# Fitting a nanobody to a SnoaL-like polyketide cyclase

The surface this nanobody covers on its target, a SnoaL-like polyketide cyclase from Actinomycetota, is mostly loops and helices, where aromatic and aliphatic side chains mix with charged ones.

Target: MHTNQELKKIAQDFFDQIWNQGDESAIDRFIAEDAAGNDPQFGIGRESFREQWKGWRIAFPDVNFAVQELIADSETSTVVTRWILTGTHSGEFWGAAATGNKIQVDGVSIDRIHNGMVVSGFDAWDSVVLRRQIGLLPAV

Starting nanobody: EVQLVESGGGLVQPGRSLTLSCAASGFTFSIYDMGWYRQAPGKQRELVAAIVRGEPYYADSVKGRFTISRDNAKNSIYLQMNSLRPEDTALYYCAATSPWHVKAYWGQGTQVTVSS

The predicted pose of the binder on its target:
């Protein structure tokens, strides 16, 4: 069982170590082996997360999640993280060749944590915003 | 195995119409965003039309002439191309993406040639 402050620290450390620092070994520490995600056909488990993480790191080597807000609930072992994702489009992503464009995407993650690891997660963000920023949809 | 198979391309005169089809298999079709892209010789691949989270989007060059549609029961998307112009000549690709996966799935393409 985790306190609210422990949950917030786990979430902050997840984003800092895995994403902001690019530490692949942190995936083994923070993601449960059979963790569930938004895409149960293709996103189930730690190794699927690692594969997608590698793709993100190649396309956006400077990827950064700036944590804006953390809300934790110890009764459900849940943490909500509001973040701003930034980076530079420097490699192929969703079939789009590198554009050099800066990206900025607001989003929310809802993560359930057990024994210091994320066991399920839900990410909400507007993929249309990113698609426009990397040239896959028209600018508006 | 994921497969996207385009069909319906061909040689047509300017001002005529074509309908492209893309049949998908090997993934849960209803949760993927789908689109049509094209590549003319010597040019980069460009958006034609896409359905993202159920909403259609169009390149300015085709707006008003082309209509994208989606039939989840048939695992298919379509592109109705009206008032075709020589500038529409390209290899047309069907694509599938999701926000959880960094790689797009692409078909092999169907050729559209508009010649006077």
């Amino acid at each position: 069982m985790h306190t609210n402050q422990e949950l917030k620290k786990i979430a902050q450390d997840f984003f800092d170590q895995i994403w902001n620092q690019g530490d692949e070994s942190a995936i083994d520490r923070f993601i449960a082996e059979d963790a569930a995600g938004n895409d149960p056909q293709f996103g189930i488990g730690r190794e699927s997360f690692r594969e997608q993480w590698k793709g993100w790191r190649i396309a956006f080597p400077d990827v950064n999640f700036a944590v804006q807000e953390l809300i934790a609930d110890s009764e459900t072992s849940t943490v909500v993280t509001r973040w701003i994702l930034t980076g530079t489009h420097s490699g192929e992503f969703w079939g789009a060749a590198a554009t050099g464009n800066k990206i900025q995407v607001d989003g929310v993650s809802i993560d359930r944590i057990h024994n210091g690891m994320v066991v399920s997660g839900f990410d909400a963000w507007d993929s249309v915003v990113l698609r426009r920023q990397i040239g896959l949809l028209p600018a508006v | 195995e994921v497969q996207l198979v385009e069909s319906g391309g061909g040689l047509v005169q300017p001002g005529r119409s074509l309908t492209l089809s893309c049949a998908a298999s090997g993934f849960t079709f209803s949760i993927y965003d789908m689109g049509w892209y094209r590549q003319a010789p010597g040019k980069q691949r460009e958006l034609v039309a896409a359905i993202v989270r159920g909403e259609p989007y169009y390149a300015d060059s085709v707006k008003g002439r082309f209509t994208i549609s989606r039939d989840n029961a048939k695992n298919s998307i379509y592109l109705q191309m009206n008032s075709l112009r020589p500038e529409d000549t390209a290899l047309y690709y069907c694509a599938a993406t999701s926000p959880w996966h960094v790689k797009a799935y692409w078909g092999q393409g169907t050729q559209v040639t508009v010649s006077s």

All structures here, and all gains, losses and ties, are computed rather than measured. Numbering is sequential along each chain, not an antibody scheme. Each trial edits the current lead, the best binder so far, in its binding loops (CDR1 to CDR3). Three-letter names denote target residues unless assigned to the binder.

## CDR3 and neighboring CDR1

Trial 1. What happens on changing proline 99 to tyrosine, tryptophan 100 to tyrosine and valine 102 to leucine in CDR3?

Result: Predicted affinity decreases sharply, and no reliable complex emerges. The valine nestles against Gly55, Trp56 and Phe93, where leucine may be too large, though either tyrosine could also be responsible.

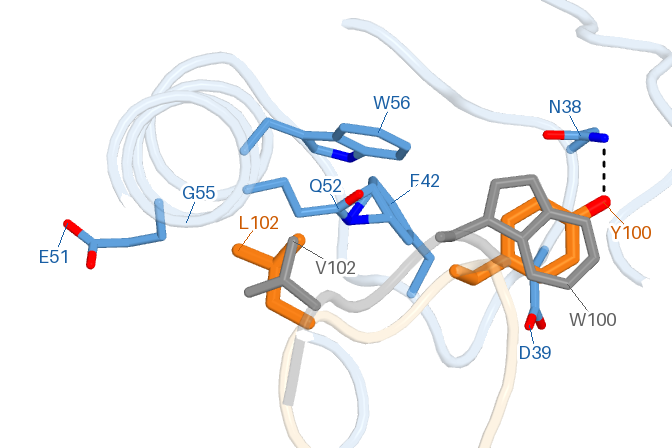
Valine 102 to leucine and tryptophan 100 to tyrosine (old gray, new orange), near target Asn38 and Trp56 (blue). Each close-up shows one of several predicted models, with close polar atoms joined by dashes; some don't hold up in repeat predictions, and the text doesn't count them.

Trial 2. What about glycine 26 to arginine in CDR1 and tryptophan 100 to phenylalanine in CDR3?

Result: The prediction is about level, and the lead stays. Phenylalanine rests against Asn38 and Asp39 as tryptophan does, suggesting a smaller ring suffices. Arginine only grazes Gln41.

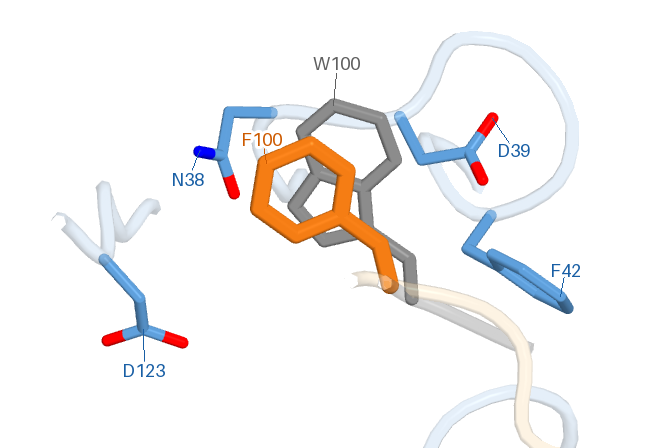
Tryptophan 100 to phenylalanine, near target Asn38 and Asp39.

Trial 3. How do threonine 28 to isoleucine in CDR1 and histidine 101 to arginine in CDR3 fare?

Result: The pair comes out ahead in the prediction and is kept. Position 28 loses its hydrogen bond to Gln41, while 101 shifts from Phe42 to Gln52 and retains its backbone hydrogen bond to Trp94. These contacts leave the gain unexplained.

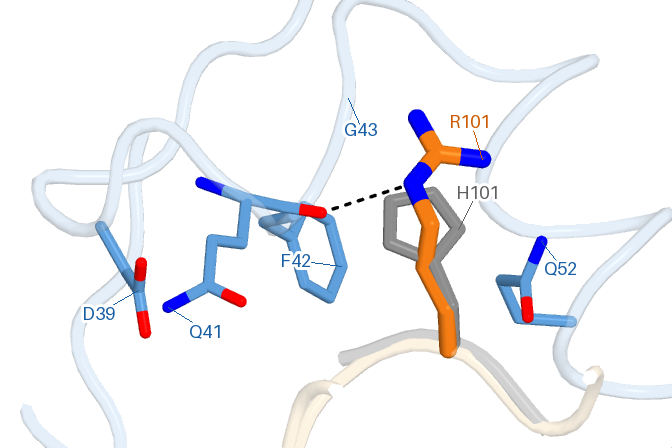
Histidine 101 to arginine, near target Phe42 and Gln52.

Trial 4. What does valine 102 to glutamate do alone?

Result: The design is far less likely to bind, by the model, which cannot place it reliably. Burying a charge beside Trp56 and Phe93 is probably costly.

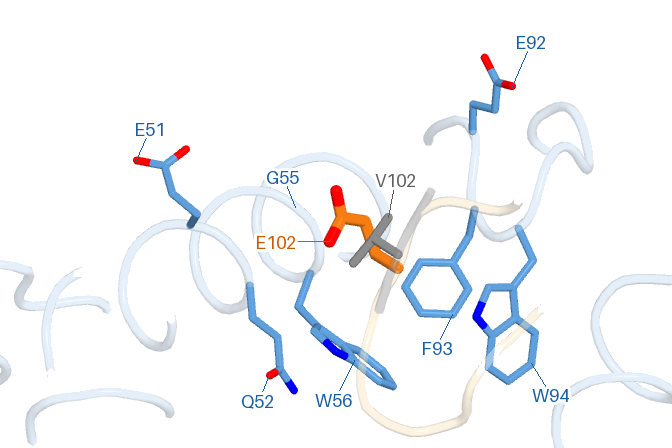
Valine 102 to glutamate, near target Trp56 and Phe93.

## Around target Arg131 and Trp56

Trial 5. What follows from aspartate 33 to glutamate (CDR1), arginine 53 to leucine (CDR2) and alanine 104 to threonine (CDR3)?

Result: They are expected to reduce affinity greatly. Salt bridges from position 33 to Arg131 and from 53 to Asp126 disappear, and threonine only brushes Trp94, against which alanine sits snugly. The effects cannot be separated.

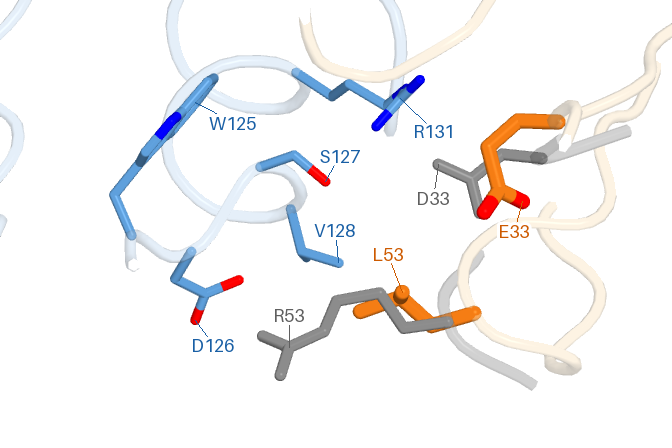
Arginine 53 to leucine and aspartate 33 to glutamate, near target Asp126 and Arg131.

Trial 6. What about arginine 53 to asparagine with valine 102 to proline?

Result: Predicted affinity increases, making this the current lead. The Asp126 salt bridge goes here too, so it seems dispensable. Proline, compact and nonpolar like valine, keeps the contacts with Gly55, Trp56 and Phe93 and the backbone pairing with Trp94.

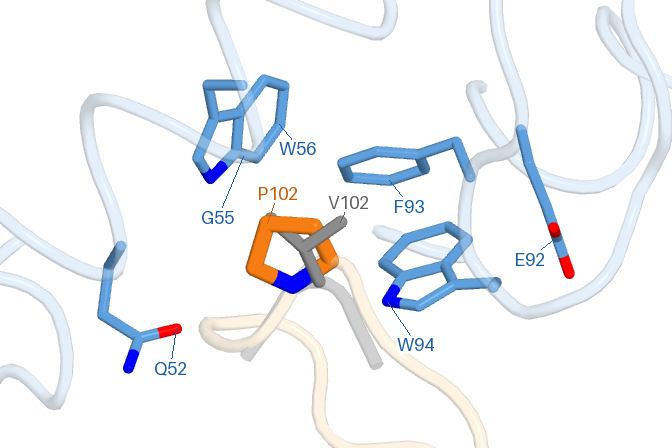
Valine 102 to proline, near target Trp56, Phe93 and Trp94.

Trial 7. How does CDR3 take proline 99 to glutamine, tryptophan 100 to phenylalanine and proline 102 back to valine?

Result: This design is more likely to bind, by the model, and becomes the lead. Valine restores a backbone hydrogen bond to Gln52, which proline cannot donate. Glutamine stays against Trp125, and position 100 moves from Asp123 and Trp125 to Asn38 and Asp39. No single edit can be credited.

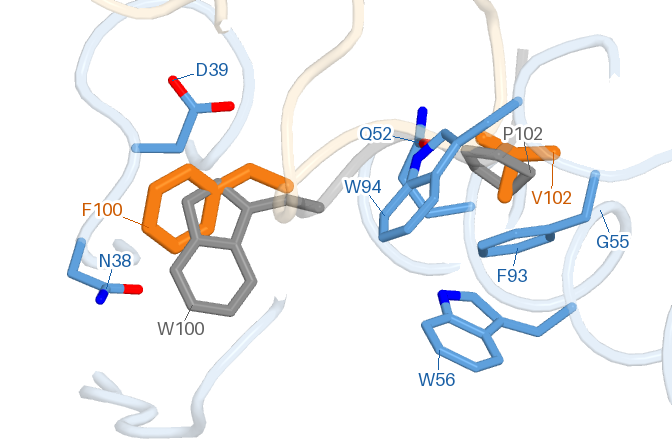
Proline 102 to valine and tryptophan 100 to phenylalanine, near target Gln52 and Asn38.

Trial 8. What comes of valine 52 to aspartate in CDR2, with phenylalanine 100 to threonine and valine 102 to methionine?

Result: The variant falls far behind in the prediction, with no dependable placement. Charge likely suits the nonpolar Val128 and Leu137 poorly, and losing the ring at 100 or lengthening 102 may add harm.

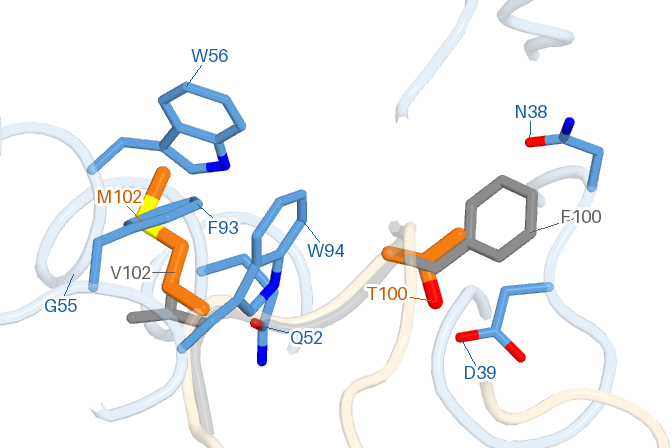
Valine 102 to methionine and phenylalanine 100 to threonine, overlaid on the earlier pose near target Trp56 and Asn38.

## CDR3 between target Asp39 and Trp94

Trial 9. What about threonine 97 to glutamine, glutamine 99 to phenylalanine and arginine 101 to serine?

Result: Predicted affinity drops steeply, and the binder's position becomes uncertain. The lead's hydrogen bond from 97 to Arg131 and salt bridge from 101 to Asp39 are possible casualties.

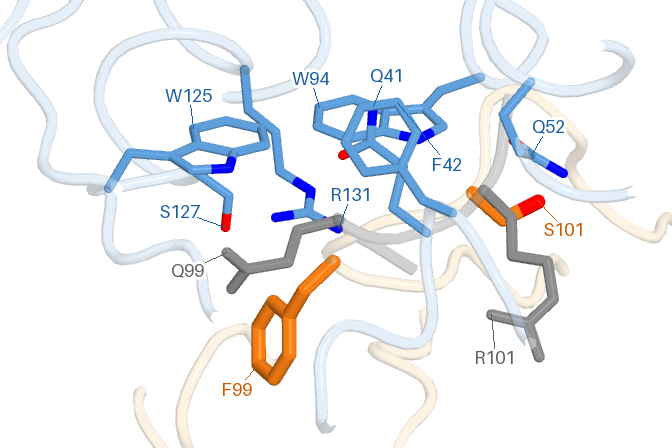
Arginine 101 to serine and glutamine 99 to phenylalanine, near target Phe42 and Trp125.

Trial 10. How do isoleucine 31 to methionine and tyrosine 32 to histidine in CDR1 fare with serine 98 to lysine in CDR3?

Result: They come out far behind in the prediction. Methionine reaches Pro40 and lysine lies against Asp39, but without a salt bridge. Position 98 loses its backbone hydrogen bond to Trp94, and binder Tyr37 its bond to Leu136, which may outweigh the new contacts.

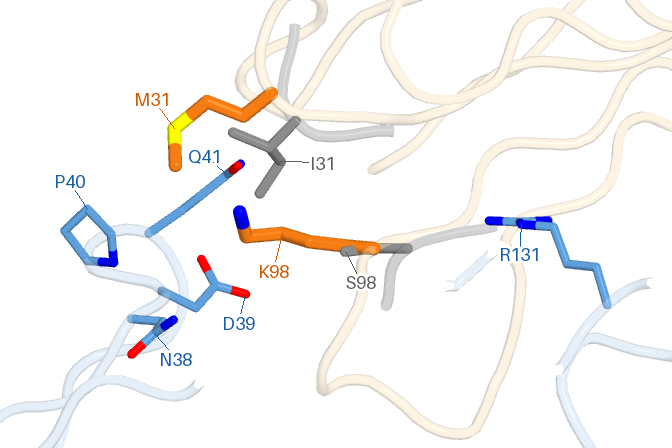
Serine 98 to lysine and isoleucine 31 to methionine, near target Asp39 and Pro40.

Trial 11. What does serine 98 to histidine do alone?

Result: It is expected to enhance affinity and is carried forward. Histidine touches and hydrogen-bonds to Asp39 while preserving the backbone bond to Trp94, and binder Phe100 gains contact with Asp123 and Trp125. The ring apparently reaches a partner too distant for serine.

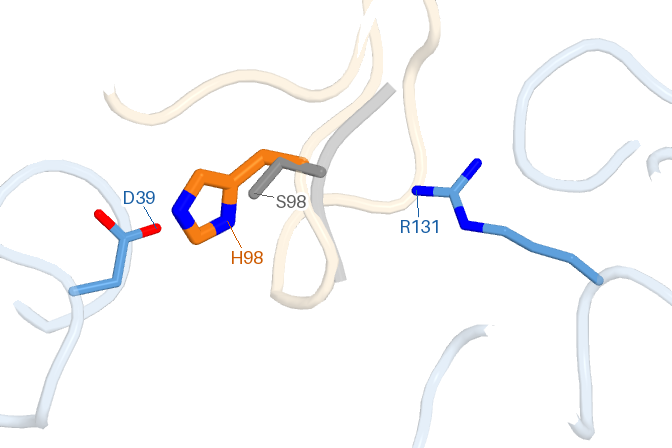
Serine 98 to histidine, near target Asp39 and Arg131.

## Around target Trp125

Trial 12. What follows from alanine 50 to leucine in CDR2 and glutamine 99 to methionine?

Result: Binding becomes much less likely, by the model. Methionine cannot make glutamine's hydrogen bond to the Trp125 backbone. Leucine reaches Arg131 and Leu137, but binder Tyr37 loses hold of Leu136, suggesting crowding.

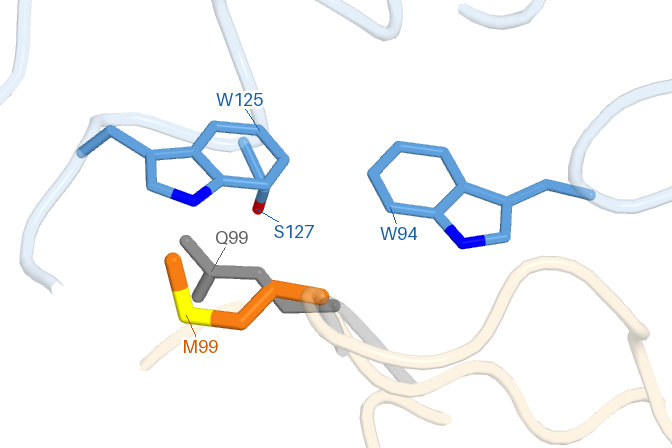
Glutamine 99 to methionine, near target Trp125 and Ser127.

Trial 13. What about histidine 98 to valine, glutamine 99 to methionine and arginine 101 to glutamine?

Result: Predicted affinity decreases greatly. Nonpolar side chains at 98 and 99 forfeit the hydrogen bonds to Asp39 and Trp125, a plausible cause. Position 101 keeps its backbone bond to Trp94.

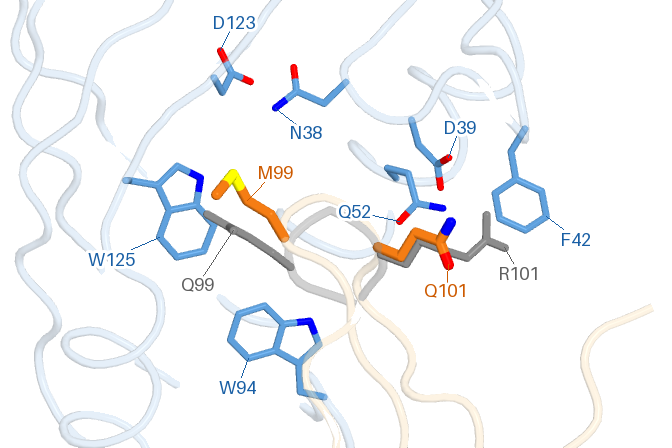
Glutamine 99 to methionine and arginine 101 to glutamine, near target Trp125 and Gln52.

Trial 14. What does phenylalanine 100 to methionine do alone?

Result: The edit is expected to reduce affinity. Methionine still meets Asn38 and Asp123 but misses Trp125, so a flat ring seems to fill this space better than a flexible chain.

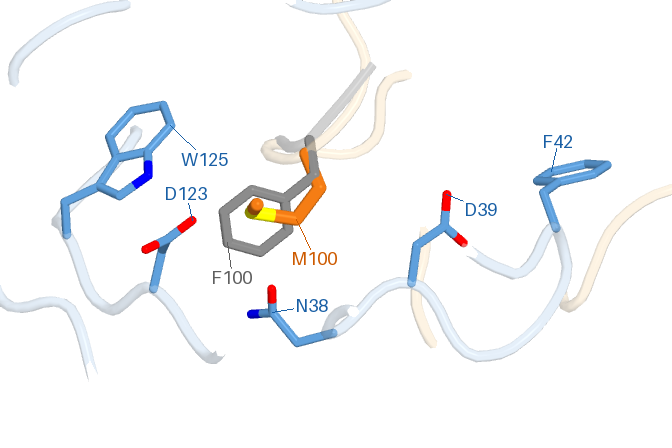
Phenylalanine 100 to methionine, near target Asn38, Asp123 and Trp125.

## CDR2 and the flanks of CDR3

Trial 15. How does tyrosine 32 to phenylalanine fare with valine 52 to threonine and tyrosine 58 to leucine in CDR2?

Result: The design comes out behind in the prediction. Phenylalanine gains Phe42, and position 58 still only skims Pro138. Threonine, valine's polar look-alike, loses Val128 and Leu137, hinting that this patch prefers hydrocarbon.

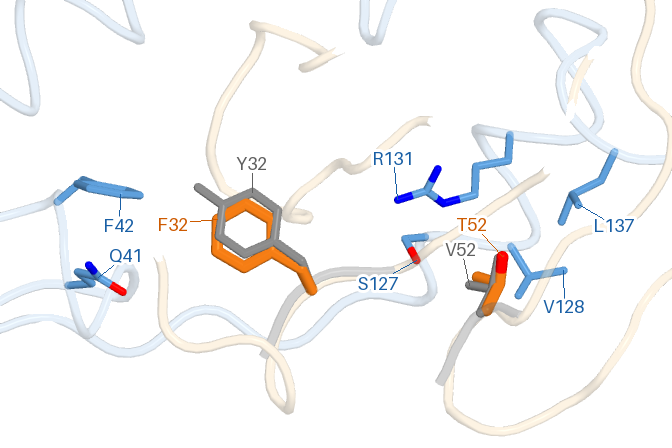
Valine 52 to threonine and tyrosine 32 to phenylalanine, near target Val128, Leu137 and Phe42.

Trial 16. What comes of asparagine 53 to isoleucine, with valine 102 to proline and lysine 103 to proline in CDR3?

Result: By the model, binding is far less likely, and no convincing arrangement appears. Proline 102 is tolerated in trial 6 and the lysine has no stable target contact, so consecutive prolines may distort the loop, though isoleucine could contribute.

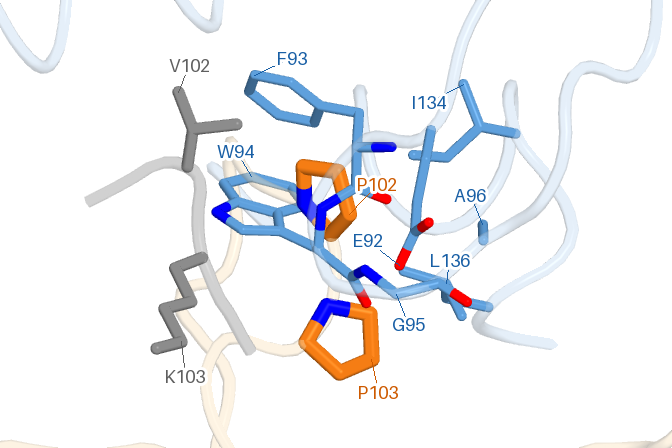
Valine 102 to proline and lysine 103 to proline, overlaid on the earlier pose near target Phe93 and Trp94.

Trial 17. What about tyrosine 57 to threonine in CDR2 and threonine 97 to serine?

Result: Predicted affinity decreases. Serine retains the contacts with Trp94 and Arg131, whereas position 57 trades Val128 for Pro138. Losing the broad ring is the likelier cause, but is not isolated.

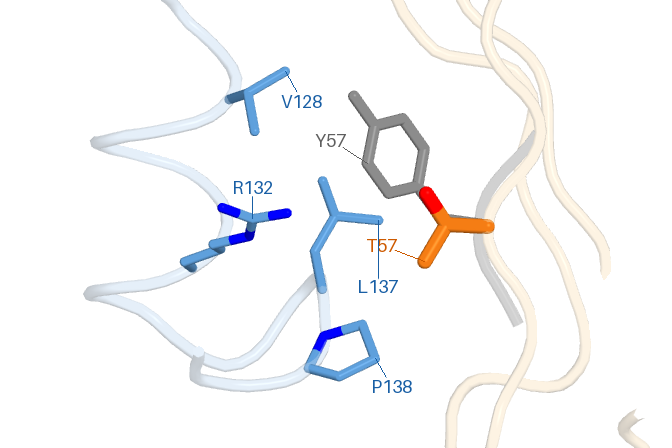
Tyrosine 57 to threonine, near target Val128, Leu137 and Pro138.

Trial 18. What follows from threonine 97 to phenylalanine and phenylalanine 100 to tyrosine?

Result: The pair is expected to reduce affinity. Tyrosine adds a hydrogen bond to the Asp123 backbone, but position 97 loses its bond to Arg131, and binder His98 and Val102 lose their backbone bonds to Trp94. Bulk at 97 may push the loop away.

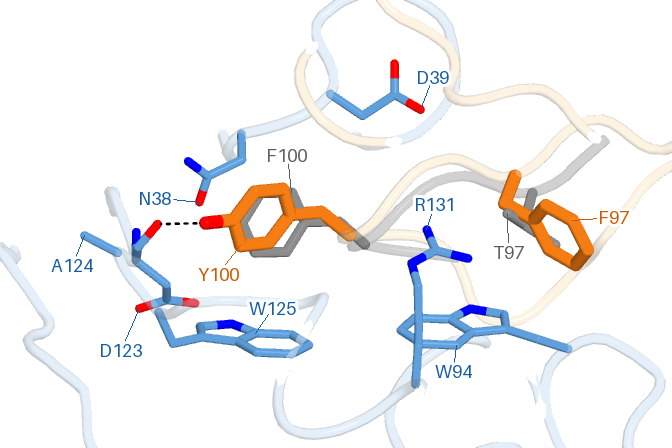
Phenylalanine 100 to tyrosine and threonine 97 to phenylalanine, near target Asp123, Trp94 and Arg131.

## The whole interface

The best design comes from trial 11 and is far ahead of the start in the prediction, with a confidently modelled interface. This binder carries Ile28, Asn53, His98, Gln99, Phe100 and Arg101.

Final nanobody: EVQLVESGGGLVQPGRSLTLSCAASGFIFSIYDMGWYRQAPGKQRELVAAIVNGEPYYADSVKGRFTISRDNAKNSIYLQMNSLRPEDTALYYCAATHQFRVKAYWGQGTQVTVSS

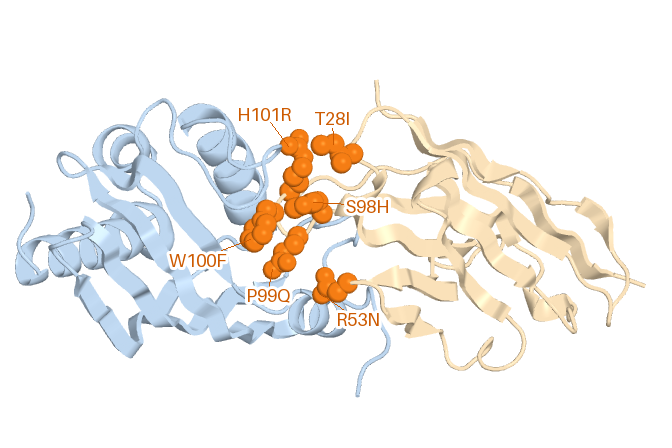
The final complex, with the target pale blue, the binder pale orange and side chains that differ from the start as orange spheres.

The predictions favor a CDR3 whose backbone hydrogen-bonds to target Trp94 from positions 98, 101 and 102. Along it, they favor a small hydroxyl side chain at 97 for Arg131, histidine at 98 for Asp39, glutamine at 99 for the Trp125 backbone, an aromatic ring at 100, and a compact nonpolar residue at 102 against Trp56 and Phe93.

Elsewhere, they favor keeping binder Asp33 paired with target Arg131, and binder Val52 and Tyr57, with framework Tyr37 and Leu47, over the target's nonpolar Val128 and Leu136 to Pro138. They disfavor glutamate at 102 and methionine at 100. Less certainly, since those edits come in groups, they disfavor bulk at 50, 97 or 102, polarity at 52, and consecutive prolines in CDR3.